# Mutating a helical minibinder against ribosomal protein uS15

The target was uS15, a helical protein that binds RNA in the small ribosomal subunit.

Target sequence: MSATSKKQVIDKFKTHEGDTGSPEVQVALISQRITNVADHLKSHAHDNHSRRGLLSMINKRRRLLHYLMRKAPDRYKDIIGKLGMSK

Starting binder, 79 residues: DEIYEIWSEAMELALLVTSAIMGYYEDDETLRYMKRRIEEIKKKVEENAEEVSKELYGLYLAVKVDLKLYVHIRKIRAQ

Backbone model:
């Protein structure tokens, strides 16, 4: 996972210039990390630390999306659309 | 063993649901597969309830809720 990949995700999901920590950016980064950790676990099934990390990330993403759904429905719809764009 | 199988199945389903949330899968057949798989995992968790750790049960619940989120996301995207 490269720094360039993280930058591309931040640029796509940022809500303003300099945004590195909004719920939108966090959801996008967490989704990428979930995919990477799950792929890692296919070949390293006994990595208990990574298994617990996967659970934590899924729960955090759910909480962030639930927050947006409740507090900022328009932002929620925007992030849902952006997440659905392949590549 | 059976517990590791449940871990493996739950982790694979978590990957699939996340990929679908990110837009890599949008077809109804994949959703039906996810729904079938979560029910199969539920049955195995219940059959092995005394051996399933709190962490594994937590993962199962997290994936179950994540799948419900994906169903909701599909409705939003279909508008």
């Amino acid at each position: 996972m490269s720094a360039t990949s993280k930058k591309q995700v931040i640029d796509k999901f940022k809500t303003h210039e300099g945004d590195t920590g909004s719920p939108e950016v966090q959801v996008a980064l967490i989704s990428q990390r979930i995919t990477n950790v799950a792929d890692h676990l296919k070949s390293h099934a006994h990595d208990n630390h990574s298994r617990r990390g996967l659970l934590s990330m899924i729960n955090k993403r759910r909480r962030l999306l639930h927050y947006l759904m409740r507090k900022a429905p328009d932002r929620y719809k925007d992030i849902i659309g952006k997440l659905g764009m392949s590549k | 063993d059976e517990i590791y199988e449940i871990w493996s199945e739950a982790m694979e389903l978590a990957l699939l649901v996340t990929s679908a949330i990110m837009g890599y899968y949008e077809d109804d057949e994949t959703l039906r597969y996810m729904k079938r798989r979560i029910e199969e995992i539920k049955k195995k968790v219940e059959e092995n309830a005394e051996e399933v750790s709190k962490e594994l049960y937590g993962l199962y619940l997290a994936v179950k809720v994540d799948l419900k989120l994906y169903v909701h996301i599909r409705k939003i995207r279909a508008q």

The site ran along the target's helices and into loops at His46, Ser86 and Lys87. It mixed nonpolar residues, such as Ala38, Leu41, Leu54, Ile58 and Ile80, with basic ones, such as Arg51, Arg52 and Arg61. The binder faced it with helices 1 and 3 and the loop after helix 1.

All structures and outcomes described here were computed from a structural model and, though plausible, have not been verified by experiment. Each candidate carried one mutation and was compared with the reference, meaning the best design up to that point.

1. The mutation E55I replaced a glutamate in binder helix 3 that lay against target Arg52 and formed a salt bridge with it. It was predicted to be damaging, and the starting design remained the reference. The candidate could not be placed reliably on the target, so its contacts were unknown. A branched hydrocarbon was probably a poorer neighbor for the charged arginine than a flexible polar side chain.

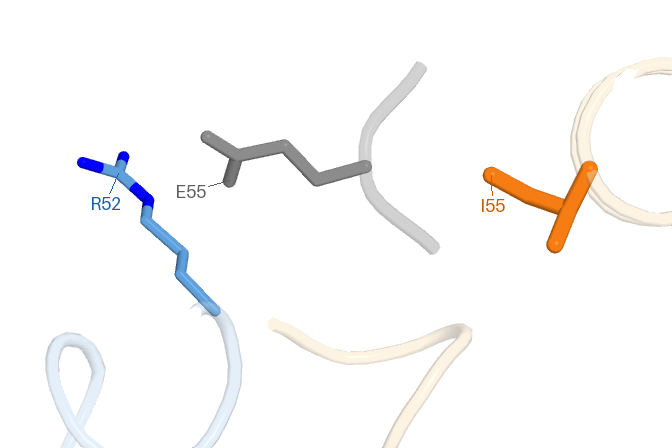
E55I laid onto the reference pose near target Arg52, with the old side chain gray, the new one orange and the target residue blue. The close-ups each come from a single predicted structure, whose polar contacts are dashed; some don't hold up in repeat predictions, and the text doesn't count them.

2. Near the end of helix 3, binder Ile76 made only light contact with target Lys77 and Ile80. With I76H, computed binding went down, and the isoleucine was retained. No dependable arrangement of the complex emerged. One plausible reading was that even a glancing contact with Ile80 favored an aliphatic side chain over a polar ring.

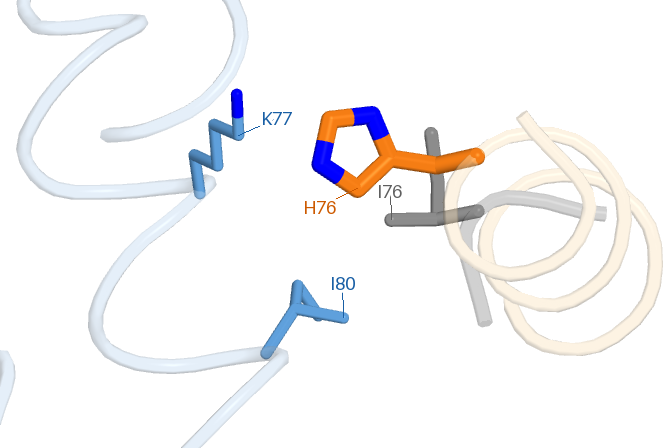
I76H with target Lys77 and Ile80.

3. Binder Tyr4, early in helix 1, rested on target His46 and formed a hydrogen bond with it. The mutation Y4E was predicted to be advantageous, and this candidate became the reference. Glu4 still touched His46 and, in place of the hydrogen bond, made a salt bridge to target Arg51. Elsewhere, binder Glu26 paired with target Lys87, while binder Leu69 eased away from target Leu65. A long, charged side chain seemed to suit this polar edge of the site.

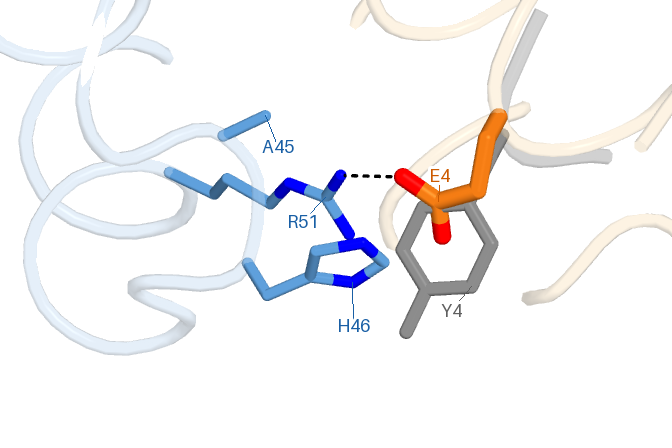
Y4E with target Ala45, His46 and Arg51.

4. L15K put a positive charge in helix 1, where binder Leu15 had covered target Thr35 and Ala38. The mutation was predicted to be tolerated, but brought no clear gain and was not kept. Lys15 preserved both contacts and formed a salt bridge with target Asp39, while also approaching the like charge of target Lys42. Its hydrocarbon stem probably stood in for leucine, and the attraction and repulsion may have canceled.

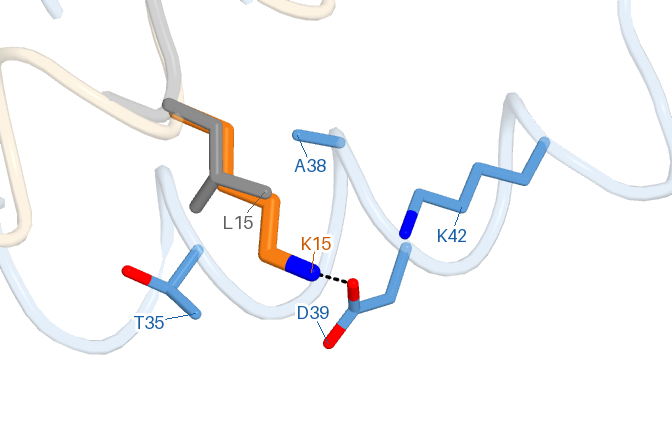
L15K with target Thr35, Ala38, Asp39 and Lys42.

5. In helix 3, binder Ala62 sat against target Ile58. Enlarging it by A62Y was predicted to destabilize the complex, so the alanine stayed. The tyrosine lay on target Leu55 and Asn59 instead of Ile58. Binder Leu59 gained contact with Leu55, but binder Met11 lost contact with target Leu54. The ring was probably too large for the alanine's space and shifted the surrounding packing.

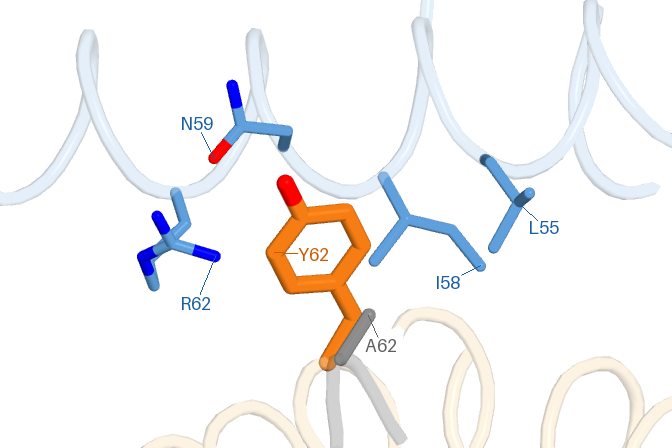
A62Y with target Leu55, Ile58, Asn59 and Arg62.

6. G23A added a methyl group to a binder loop glycine that grazed target Leu83, Gly84 and Lys87. This was predicted to diminish binding, and the reference was unchanged. Ala23 itself made only faint contacts. Binder Leu69 regained target Leu65, but binder Tyr24 and Asp66 drew away from target Ser86 and Ile58, respectively, and binder Arg77 lost its hydrogen bond to the backbone of target Ile80. Glycine permits backbone angles that other residues disfavor, and the loop may have needed that freedom.

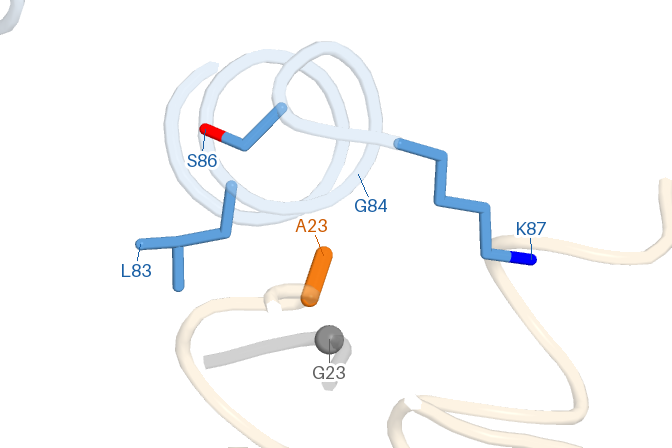
G23A with target Leu83, Gly84, Ser86 and Lys87.

7. Binder Leu69, in helix 3, only brushed target Leu65 and Tyr76 in the reference. Shortening it by L69A was predicted to be severely damaging, and the mutation was discarded. The model found no trustworthy position for the binder. Such light contacts did not explain so large a loss, although the leucine may have filled space between the chains or supported the binder's own fold.

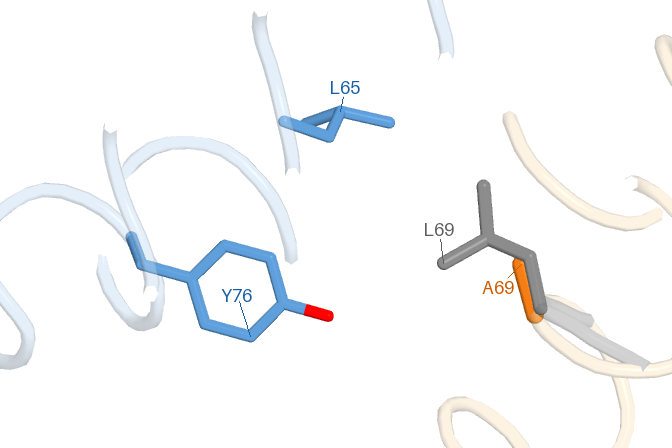
L69A laid onto the reference pose, with target Leu65 and Tyr76.

8. I21L exchanged one isomer for another late in helix 1, where binder Ile21 lightly touched target Arg61 and Leu83. Computed binding went down, and Ile21 was kept. Leu21 grazed only Arg61. The binder also lost the packing of Tyr24 on target Ser86 and of Asp66 on target Ile58, along with the hydrogen bond from its His72 to target Tyr76. These scattered losses suggested that the shape of isoleucine helped to position other interface residues.

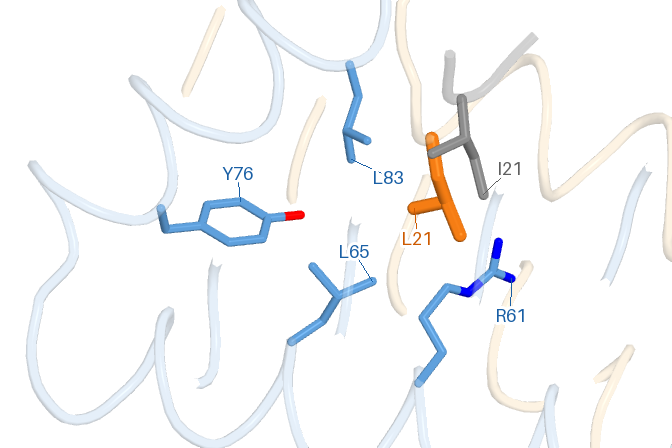
I21L with target Arg61, Leu65, Tyr76 and Leu83.

9. The reverse exchange, L15I, altered the helix 1 leucine that lay over target Thr35 and Ala38. It was predicted to be harmless, though it did not displace the reference. Ile15 held on to Ala38 but no longer packed against Thr35. Together with L15K, this suggested that several side chains could serve here if they covered Ala38.

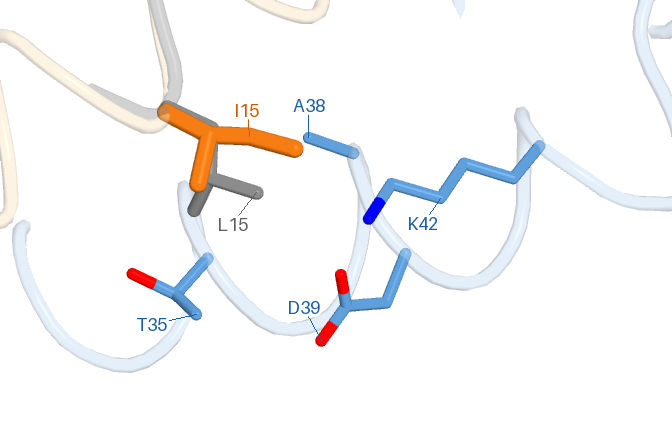
L15I with target Thr35, Ala38, Asp39 and Lys42.

10. Binder Thr18, in helix 1, nestled among target Ser31, Ile34 and Arg61 and formed a hydrogen bond with the arginine. T18Y was predicted to destabilize the complex greatly and was not carried forward. No reliable binding geometry remained. A position enclosed by three target residues probably had no room for an aromatic ring, and the tyrosine hydroxyl would have been too far from the backbone to replace that of threonine.

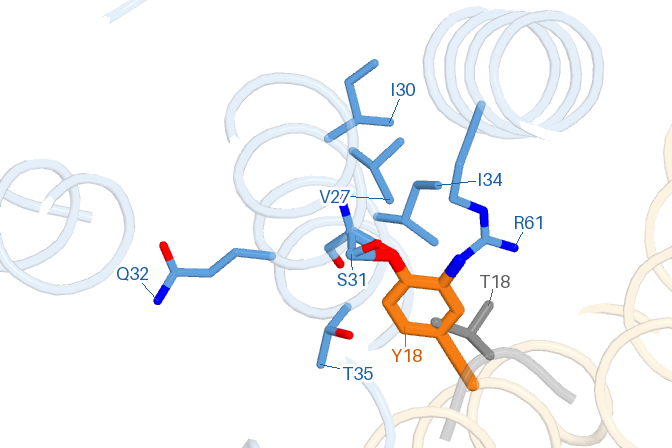
T18Y with target residues including Ser31, Ile34, Thr35 and Arg61.

11. E55Q removed the charge, but preserved the shape, of the helix 3 glutamate paired with target Arg52. Computed binding stayed about level, and the reference kept Glu55. Gln55 still lay against Arg52, without a salt bridge. Set beside E55I, this implied that a long polar side chain mattered more at this position than the ion pair.

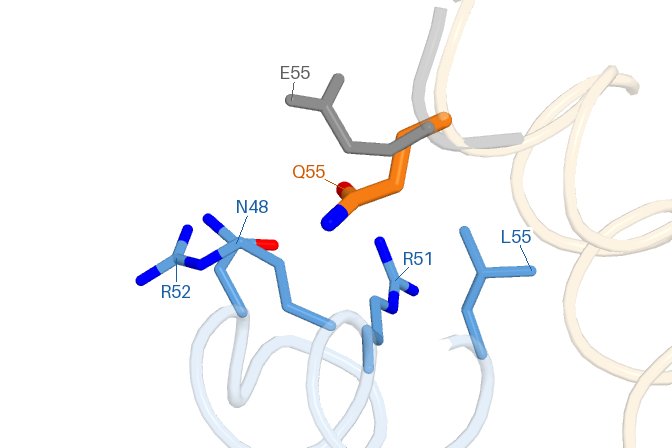
E55Q with target Asn48, Arg51, Arg52 and Leu55.

12. In helix 1, binder Met11 reached the nonpolar patch formed by target Leu41 and Leu54. M11I was predicted to boost binding greatly, making Y4E+M11I the reference. Ile11 kept both leucine contacts and added target Ala38, while binder Glu4 gained a hydrogen bond to target His46. Isoleucine branches near the backbone and is less flexible than methionine, so it probably filled the patch more snugly and gave up less freedom on binding.

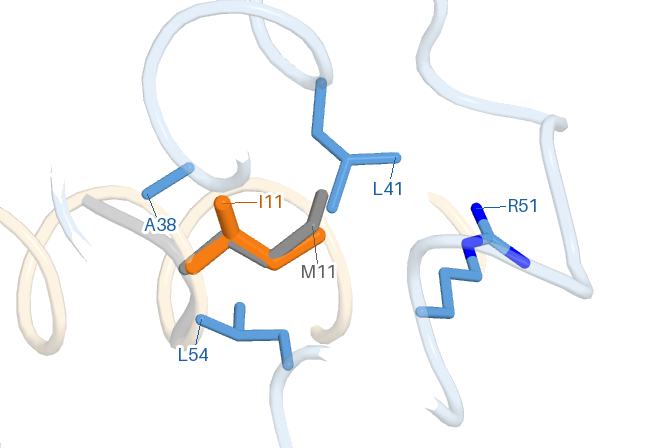
M11I with target Ala38, Leu41, Arg51 and Leu54.

13. E4T shortened the helix 1 glutamate, which now had a hydrogen bond to target His46 as well as its salt bridge to target Arg51. The mutation was predicted to be harmful, so Glu4 remained. Thr4 touched His46 but made neither polar interaction. Its short reach was a likely cause, and threonine's modest preference for helices may have contributed.

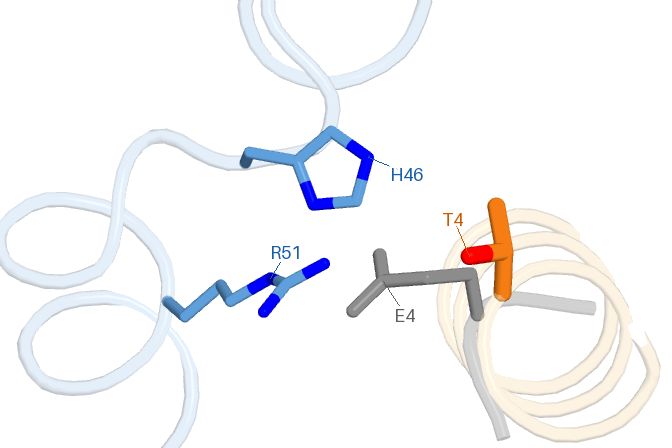
E4T with target His46 and Arg51.

14. Binder Asp66, in helix 3, lay against target Ile58 and formed a salt bridge with target Arg61. When D66M made it nonpolar, computed binding went down, and the candidate was set aside. Met66 retained the Ile58 contact, but the salt bridge disappeared, as did the hydrogen bond between binder His72 and target Tyr76. Arg61 lay near the middle of the interface, where leaving a charge without a partner was probably costly.

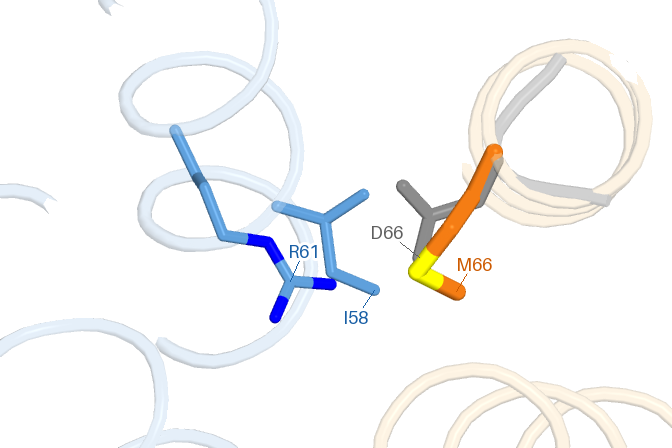
D66M with target Ile58 and Arg61.

15. G23E placed an acidic side chain on the binder loop glycine that skimmed target Leu83, Gly84 and Lys87. It was predicted to be very harmful, and glycine was retained. Glu23 made only slight contact with target Leu83, Gly84 and Ser86 and did not pair with Lys87. Binder Met22 and Leu69 gained contacts with target Leu83 and Leu65, respectively. However, binder Thr18 no longer packed against target Arg61, and binder Tyr24 lost both its packing on target Ser86 and its hydrogen bond to that residue's backbone. As with alanine, adding a side chain appeared to distort the loop.

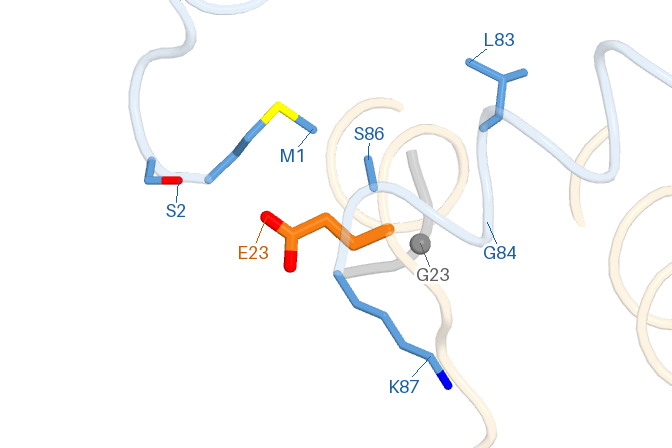
G23E with target residues including Leu83, Gly84, Ser86 and Lys87.

16. Binder Ser19, in helix 1, had no consistent contact with the target. The mutation S19K was predicted to be helpful, and Y4E+M11I+S19K became the reference. Lys19 merely brushed target Thr35, too little to account for the gain. Lysine favors helices more than serine does, so it may have steadied the segment carrying binder Thr18 and Met22.

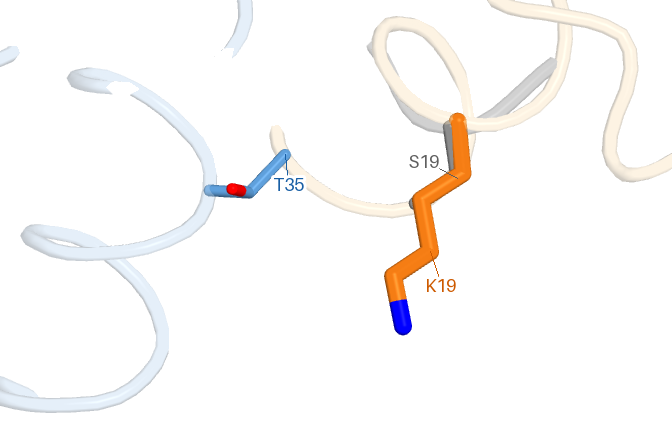
S19K with target Thr35.

17. E4K reversed the charge of binder Glu4 in helix 1, which in this reference touched target His46 and paired with target Arg51. The reversal was predicted to be tolerated, with no clear gain, so Glu4 stayed. Lys4 kept the His46 contact without the salt bridge, and the contacts did not explain why this cost so little. Although the references differed, the results at this position suggested that a long, charged, helix-favoring residue mattered more than the sign of its charge.

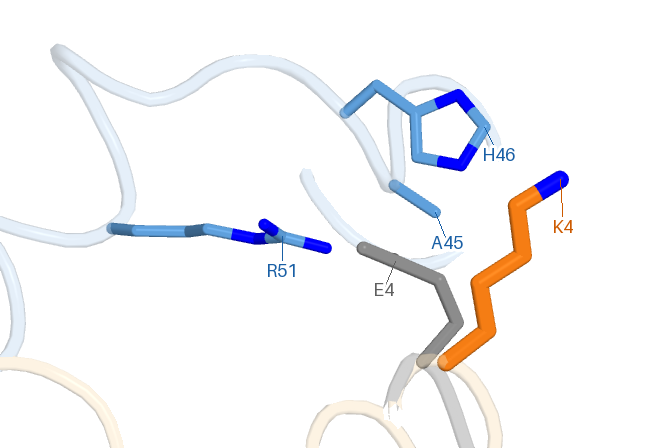
E4K with target Ala45, His46 and Arg51.

The best design overall was Y4E+M11I+S19K. Its predicted binding was far better than that of the starting binder, and its interface was modeled with confidence.

Final sequence: DEIEEIWSEAIELALLVTKAIMGYYEDDETLRYMKRRIEEIKKKVEENAEEVSKELYGLYLAVKVDLKLYVHIRKIRAQ

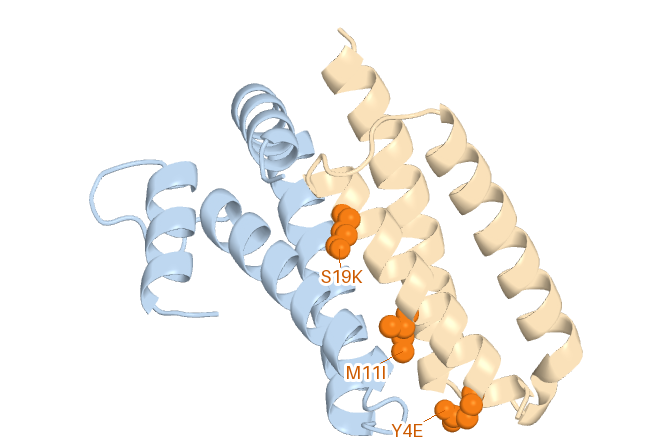
The final complex, with the target pale blue, the binder pale orange and the side chains changed by Y4E+M11I+S19K as orange spheres.

Against this target, the predictions favored close nonpolar packing along two binder helices. In helix 1, Ile11 fitted target Ala38, Leu41 and Leu54, flanked by Trp7 on target Arg51 and by position 15, which accepted leucine, isoleucine or lysine. Binder Met22 and the adjoining loop's Tyr24 held the end of the target chain around Ser86. In helix 3, Leu59, Val65, His72, Ile73 and Ile76 covered the target from Leu55 to Ile80.

Among polar residues, the predictions favored a small hydrogen-bonding side chain at binder position 18 and an acid at 66, both engaging target Arg61. Binder positions 4 and 55 did best with long polar side chains, not necessarily acidic, and lysine was preferred to serine at 19. The changes to avoid in the binder were bulky rings at 18 or 62, a side chain on Gly23, histidine at 76, and isoleucine at 55. The predictions also favored keeping binder Ile21 and Leu69, although neither had much direct contact with the target.